# Reading a nanobody interface, side chain by side chain

The target is a DUF3572 domain-containing protein from Sphingomonadaceae.

Target sequence: MRPSVTNNDPSELALRALVWTLAEPERALRLLDVTGLTPSDLRARASDPAVLSATLAFLLAHEPDLIACADGLDVRPEDLARAHAALDGPTDTGDYA

Starting nanobody, numbered sequentially along the chain: EVQLVESGGGLVQAGGSLRLSCAASGSISEIFVVGWYRQAPGKQRVVVASIINSDDILYSNSVKGRFTISRDNAKNTVYLQMNSLKPEDTAVYYCWLIDLGFSQYWGQGTQVTVSS

Modelled complex:
Amino acid sequence: MRPSVTNNDPSELALRALVWTLAEPERALRLLDVTGLTPSDLRARASDPAVLSATLAFLLAHEPDLIACADGLDVRPEDLARAHAALDGPTDTGDYA
Amino acid sequence: EVQLVESGGGLVQAGGSLRLSCAASGSISEIFVVGWYRQAPGKQRVVVASIINSDDILYSNSVKGRFTISRDNAKNTVYLQMNSLKPEDTAVYYCWLIDLGFSQYWGQGTQVTVSS
Repeated sequence: MRPSVTNNDPSELALRALVWTLAEPERALRLLDVTGLTPSDLRARASDPAVLSATLAFLLAHEPDLIACADGLDVRPEDLARAHAALDGPTDTGDYA
Repeated sequence: EVQLVESGGGLVQAGGSLRLSCAASGSISEIFVVGWYRQAPGKQRVVVASIINSDDILYSNSVKGRFTISRDNAKNTVYLQMNSLKPEDTAVYYCWLIDLGFSQYWGQGTQVTVSS
């Protein structure tokens, strides 16, 4: 059985971004500082849309990390932005142009 | 305190296979994330495969369908089976883990070279 190969699954992409963020000690500490999450929170809730959305928001707020993450995951920065929008729910106002 | 020891790297022809192993020694609390990174010459380290919370397995797009990550929880050992190897898989492969105490551990790296 072959797993789905959708790189645009928002939760899967966000989880890859979380793993990437945790792999660099200084970045991991910044994530925890900004989000208020603890390591136990991440273990219990890593797949929780709120945790994944917060991770993407953290990256989107800091362009060098966003670009590095996209490069490390072999996706575009806008793919990460779309995943964040999808995980925040259906509040697409169309303001982003 | 904790050391990760990789093995299984080497030189292989394109289309071939290698199996990397990473054994953890020392005292480790429960593992949160374990995985493999690779670093090709002149590039940044990138995630190849990871296991999160013992259940979620993630692969980079470039290795999906060719590489398989697995672990033996009793031995604190993680494996990377690499099939259908390509020259672009040439890199130093690093074992990496985060425990539940948020301590991070990296191996020394093992060279994988895939010739045409």

All structures and effects described here come from a structural model, so they are plausible predictions that no measurement has verified.

## CDR2 and CDR3

The first trial is I52→Y/D56→A/F102→L. In the binder's CDR2, I52 packs against target L15 and V19, while D56 touches target L15 and hydrogen-bonds to S47. In CDR3, F102 lies against target L22, A28, L32, P39 and L42. The variant is predicted to lose much of its affinity and is dropped. It has no reliable pose to inspect, and with three contact residues changed together, none can be singled out.

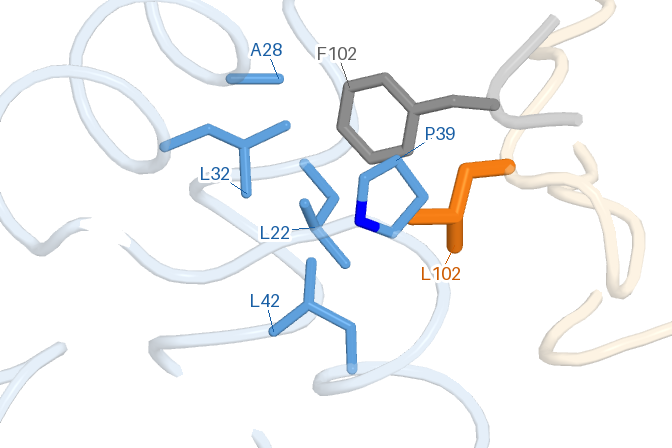
F102→L near target L22, A28, L32, P39 and L42, with the old side chain gray, the new one orange and target residues blue. In every panel, a dashed line is a polar contact in that particular model; the discussion ignores those that don't recur across predictions.

The next trial, D56→N/I57→K, changes the same aspartate and a neighbor that has no lasting target contact. With both in place, the target is predicted to be engaged better, and this becomes the best design so far. N56 keeps the contacts with target L15 and S47, K57 makes none, and the backbone of binder Y59 gains a hydrogen bond to target R16. Position 56 apparently needs no negative charge, although either edit could supply the gain.

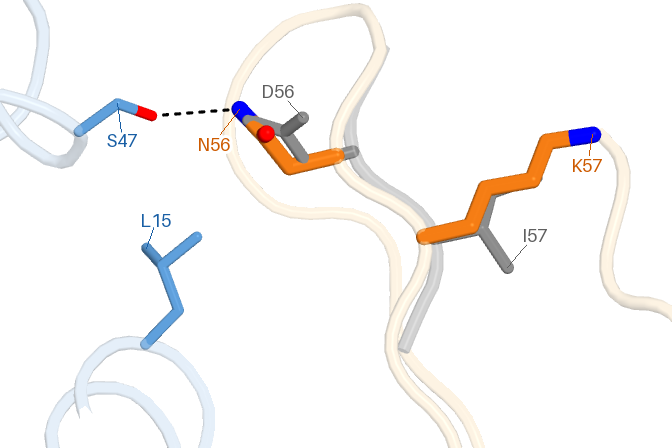
D56→N/I57→K with target L15 and S47.

Y59→D replaces the CDR2 residue whose backbone bonds to target R16. Where this edit is made, predicted affinity slips, so tyrosine stays. The backbone bond survives, but the new carboxylate sits close to target E12, and repulsion between like charges is the likely cost.

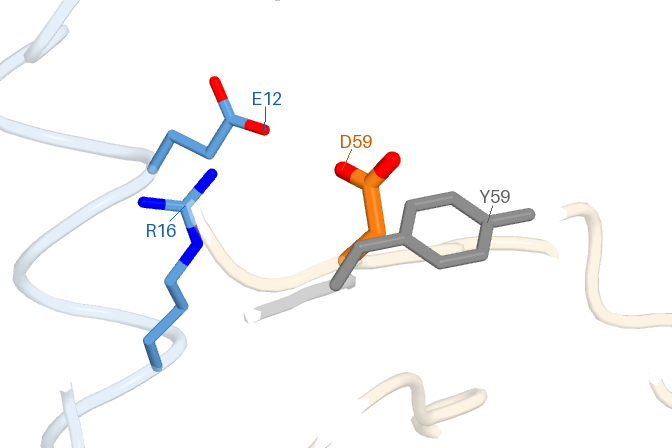
Y59→D with target E12 and R16.

L100→F enlarges a CDR3 side chain that rests on target R43. The result is modelled to be as tight a binder as the best design so far, and it is not adopted. The ring also rests on R43, suggesting that leucine already provides enough surface there.

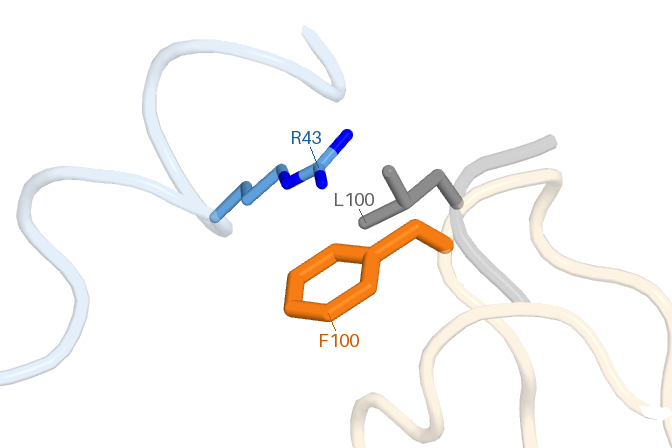
L100→F beside target R43.

F102→I removes the ring that lies against target L22, A28, L32, P39 and L42. This variant is expected to gain affinity and becomes the best design so far. I102 packs only against target P39. Binder V47, in the framework, gains a backbone hydrogen bond with target G72, while the bonds from binder Y59 to target R16 and binder Q104 to target A23 disappear. The contacts do not readily explain the gain, but an aromatic ring is evidently unnecessary here.

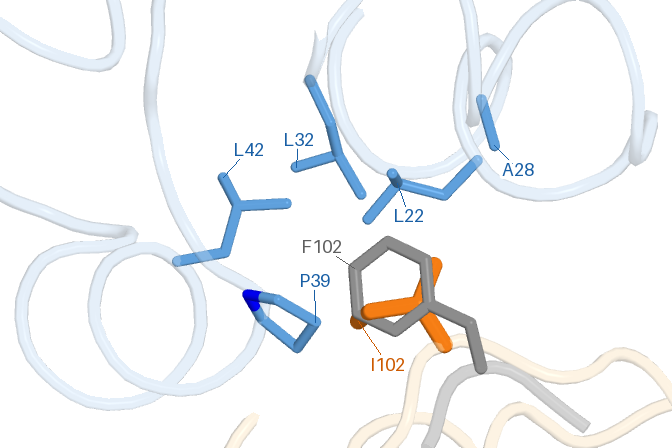
F102→I among target L22, A28, L32, P39 and L42.

## The loops around target P39 and R43

F32→L/L100→F changes binder F32, a CDR1 residue touching target L42, R43 and A46, and binder L100, which touches R43. With this pair, the target is predicted to be engaged worse, and the pair is discarded. Binder L32 retains only target L42, while F100 covers target P39 and R43. Lost CDR1 packing may contribute, but the two edits are not separated.

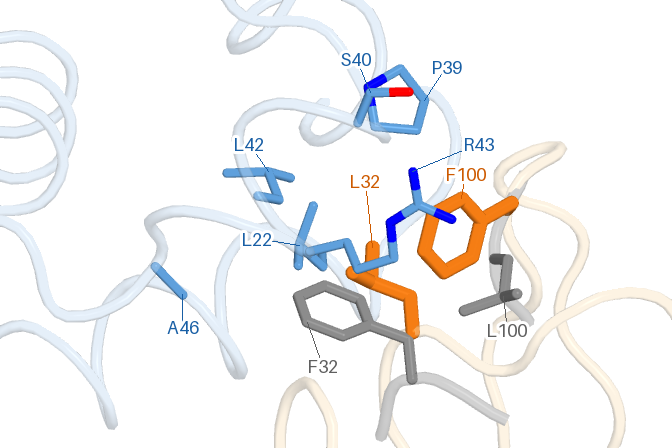
F32→L/L100→F with target P39, L42, R43 and A46.

G101→N adds a side chain where CDR3 only grazes target P39. Computed affinity is preserved, and glycine is retained. Asparagine also just grazes P39, so this position probably contributes little directly. The bond from binder V47 to target G72 vanishes, which suggests that it is dispensable.

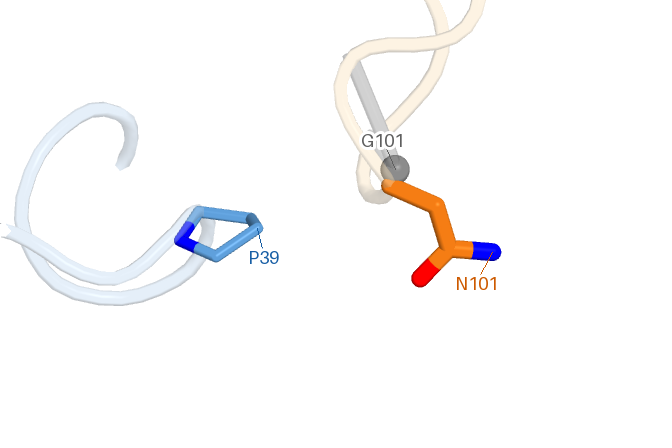
G101→N beside target P39.

N53→T/L100→H alters two binder contacts with target R43: the hydrogen bond from N53 to its backbone and the packing of L100. The resulting binder is predicted to be about as tight as the best design so far, which stands. T53 merely brushes target R43 and A46, while H100 still packs on R43. The asparagine's bond therefore seems replaceable.

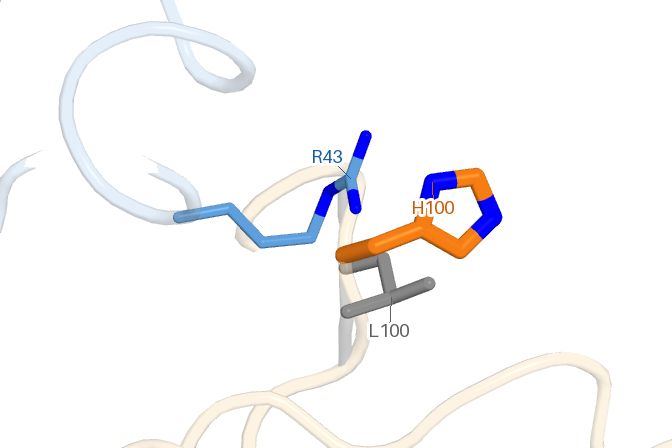
L100→H beside target R43.

Y59→D/L100→F combines two earlier edits, with binder Y59 now only lightly touching target R16 and L100 resting on target R43. The variant is expected to lose a great deal of affinity and is rejected. D59 bonds to R16 through its backbone and F100 packs on R43, but the salt bridge from binder K64 to target E12 is gone. Given the earlier single edits, the aspartate is the likelier culprit, perhaps because it disturbs that charge pair.

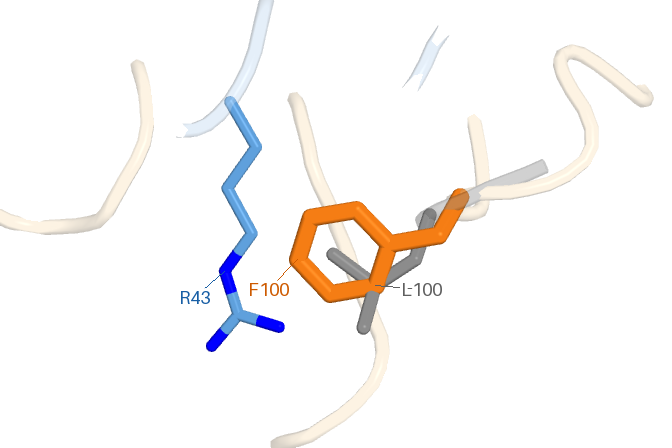
L100→F against target R43.

N53→V/I102→V replaces the binder's hydrogen bond to the target R43 backbone and shortens its side chain on target P39. With both valines present, the target is predicted to be engaged far worse, and neither is kept. V53 makes only glancing contact with R43, and V102 with target L22, A28 and L32. Since threonine was tolerated at 53, weaker packing at 102 is a reasonable suspect, though it is not isolated.

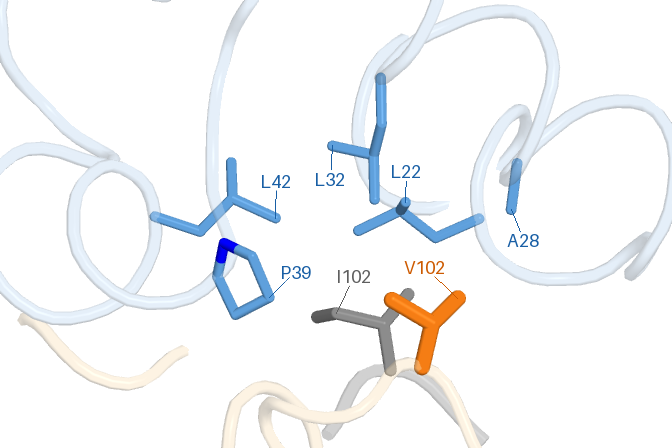
I102→V with target L22, A28, L32, P39 and L42.

F32→I exchanges the binder's ring on target L42, R43 and A46 for a branched aliphatic group. Where this edit is made, modelled affinity holds, and the best design so far is unchanged. I32 packs on target P39, L42 and R43, while binder I52 picks up target L18 and A46. Neighboring residues seem able to compensate for the smaller side chain.

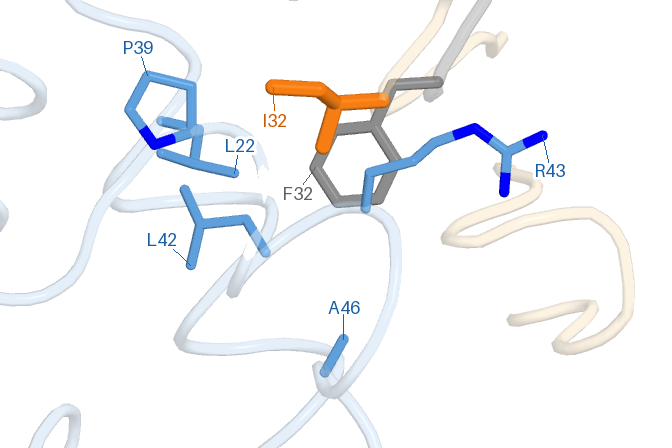
F32→I with target P39, L42, R43 and A46.

## CDR3 beside target L22, A23 and P25

Q104→N shortens a binder side chain that hydrogen-bonds to the backbone of target L22 and packs on A23 and P25. The predicted result is an equally tight binder, and the edit is not carried forward. N104 loses P25 but keeps the bond and the A23 contact, so the shorter amide appears sufficient.

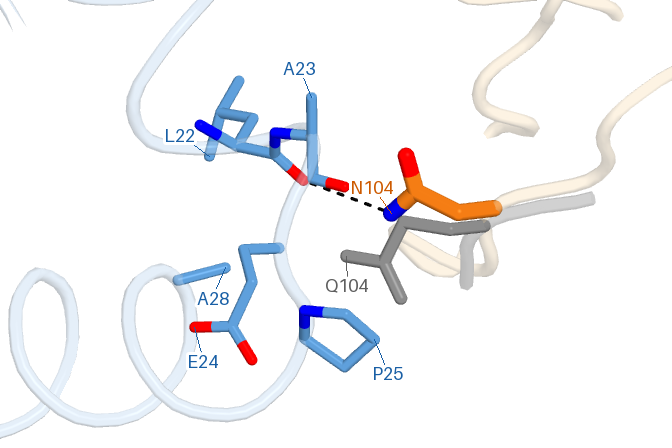
Q104→N with target L22, A23 and P25.

G101→M puts a long hydrophobic side chain where the binder skims target P39. The variant is expected to keep the same affinity, and glycine again stays. Like asparagine, methionine hardly reaches P39, suggesting that a larger residue has little to grip here.

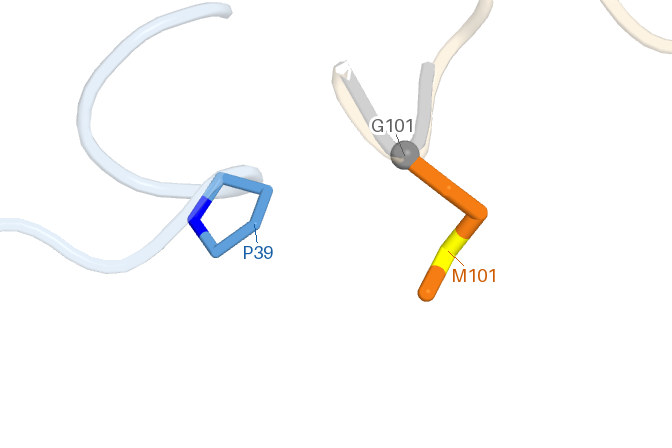
G101→M beside target P39.

In V33→W/I102→Y/Q104→M, binder V33 starts against target V19, I102 against P39, and Q104 against L22, A23 and P25. With these edits, the target is predicted to be engaged far worse, and all are discarded. The model finds no trustworthy binding arrangement. Crowding by the new rings or loss of the amide could contribute, but the cause is unresolved.

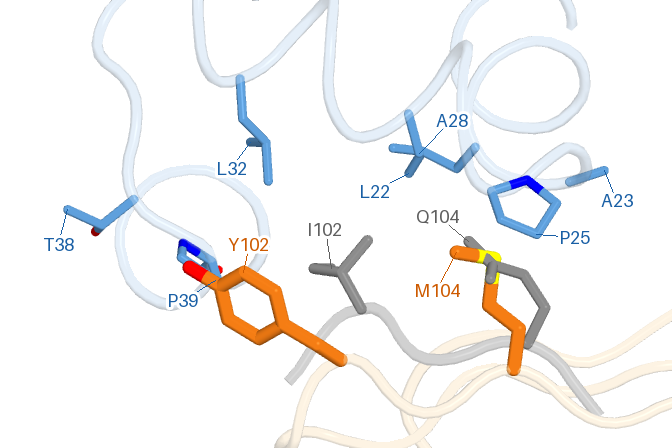
Q104→M and I102→Y laid onto the earlier design's pose, with target L22, A23, P25, A28, L32 and P39.

## The three loops together

N53→G/L58→V removes the binder side chain bonded to target R43 and trims the one lying on target L15 and R16. Predicted affinity is preserved, and the pair is set aside. V58 keeps both contacts. G53 scarcely touches R43, but the backbone of binder I31 now bonds to that arginine, possibly offsetting the loss.

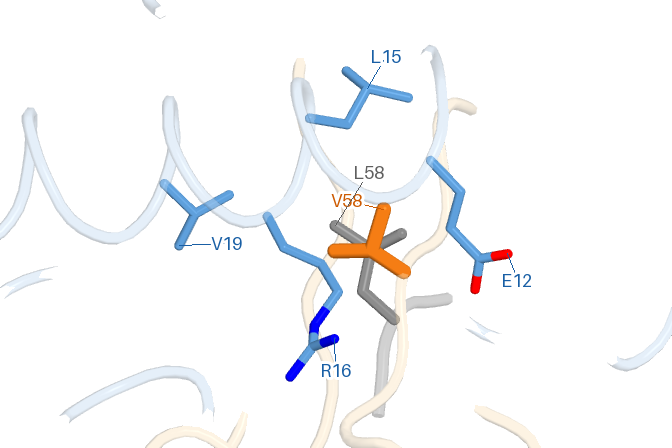
L58→V with target E12, L15, R16 and V19.

The next trial is I31→V/F32→L/Q104→N. Binder I31 has no persistent contact, F32 covers target L42, R43 and A46, and Q104 meets target L22, A23 and P25. The resulting binder is predicted to be tighter and becomes the best design so far. Binder L32 packs on target L22, L42 and R43, and binder I52 trades target L15 for L18 and A46. V31 and N104 touch the target only lightly. Repacking may explain the gain, but F32→L also appeared in a variant that fared worse, so context seems to matter.

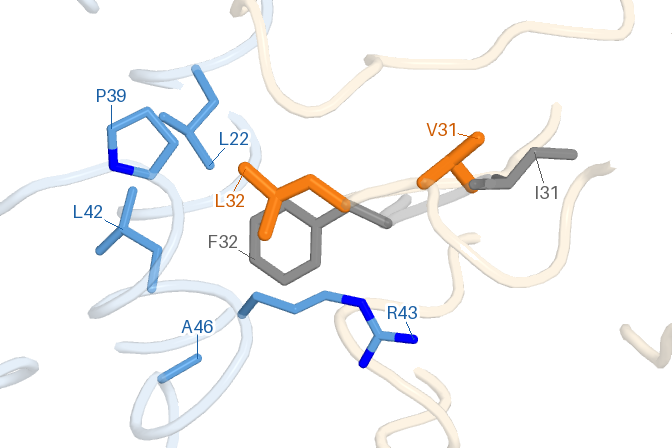
F32→L and I31→V with target L22, L42, R43 and A46.

E30→D/N53→G changes binder E30, which only brushes target R43, and binder N53, which packs on it and bonds to its backbone. The variant is expected to gain affinity and becomes the best design so far. D30 forms a salt bridge with R43, G53 barely reaches it, and binder N56 loses its bond to target S47. The shorter acid may position its charge better, although the glycine could also help.

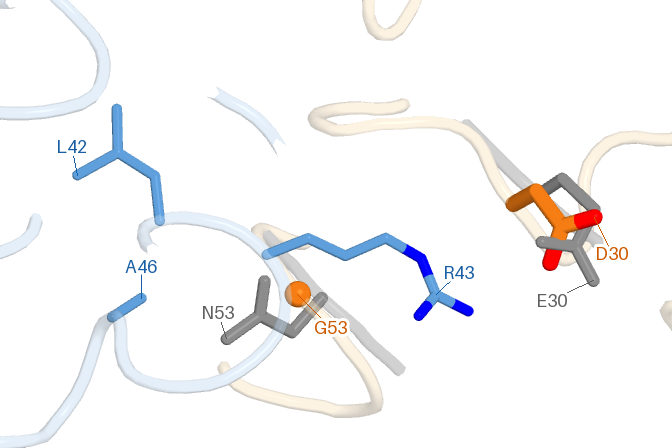
N53→G and E30→D with target L42, R43 and A46.

L32→G/I52→Y changes binder L32, on target L22, L42 and R43, and binder I52, on target L18, V19 and A46. With this pair, the target is predicted to be engaged far worse, and both edits are dropped. G32 holds no lasting contact, while Y52 packs on target L15, V19 and A46. Stripping away hydrophobic packing is a likely cost, but tyrosine at 52 has now appeared in two poor variants and may share the blame.

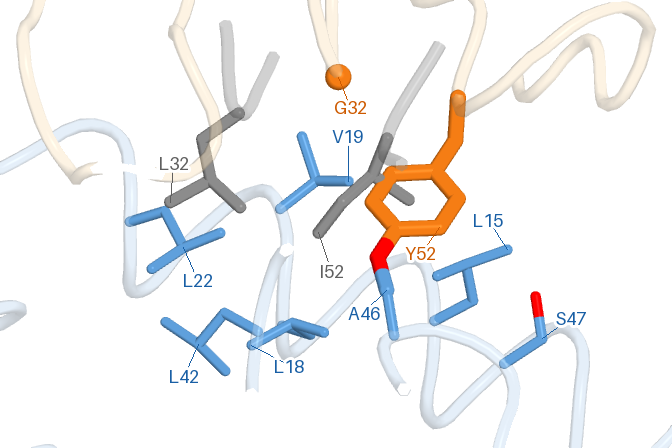
I52→Y and L32→G with target L15, L18, V19, L22, L42 and A46.

L100→V/I102→T shrinks binder L100, on target P39 and R43, and binder I102, which now covers target P25, L32 and P39. Where these edits are made, computed affinity falls, and they are not kept. V100 retains only P39, and T102 packs only on target A28. Shorter side chains, one of them polar, probably cover this largely nonpolar surface less well.

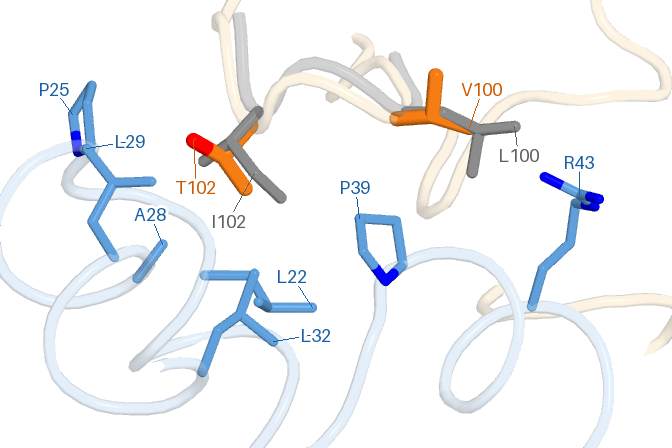
L100→V/I102→T with target P25, A28, L32, P39 and R43.

## What the target wants

The best design overall carries E30→D/I31→V/F32→L/N53→G/D56→N/I57→K/F102→I/Q104→N. It is predicted to bind far better than the starting nanobody, with a confidently modelled interface.

Final sequence: EVQLVESGGGLVQAGGSLRLSCAASGSISDVLVVGWYRQAPGKQRVVVASIIGSDNKLYSNSVKGRFTISRDNAKNTVYLQMNSLKPEDTAVYYCWLIDLGISNYWGQGTQVTVSS

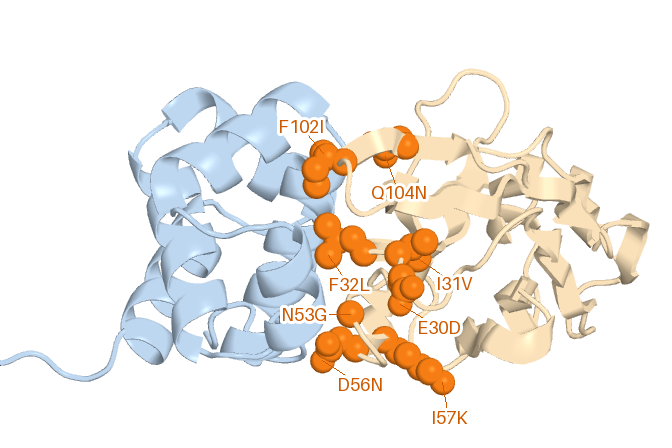
The final complex, with the target pale blue, the binder pale orange and side chains that differ from the start as orange spheres.

The predictions favor medium-sized aliphatic side chains across the target's hydrophobic face. Binder L32 covers target L22 and L42, I52 covers L18, V19 and A46, and I102 covers P25, L32 and P39. Binder W96 and I98, never varied, add packing on target V19 and L22, while N56 and L58 meet target L15.

Around that core, the predictions favor complementary charges. Target R43 pairs with binder D30, bonds to the backbones of binder S29 and V31, and packs against binder L32 and L100. Target E12 pairs with binder K64. Binder positions 53, 100, 101 and 104 each tolerate some substitution, and added bulk at 100 or 101 brings no predicted benefit.

The clearest thing to avoid is an acidic residue at binder position 59, near target E12. Glycine at 32, tryptophan at 33, tyrosine at 52, and departures from isoleucine at 102 also call for caution, although that evidence comes from combined edits.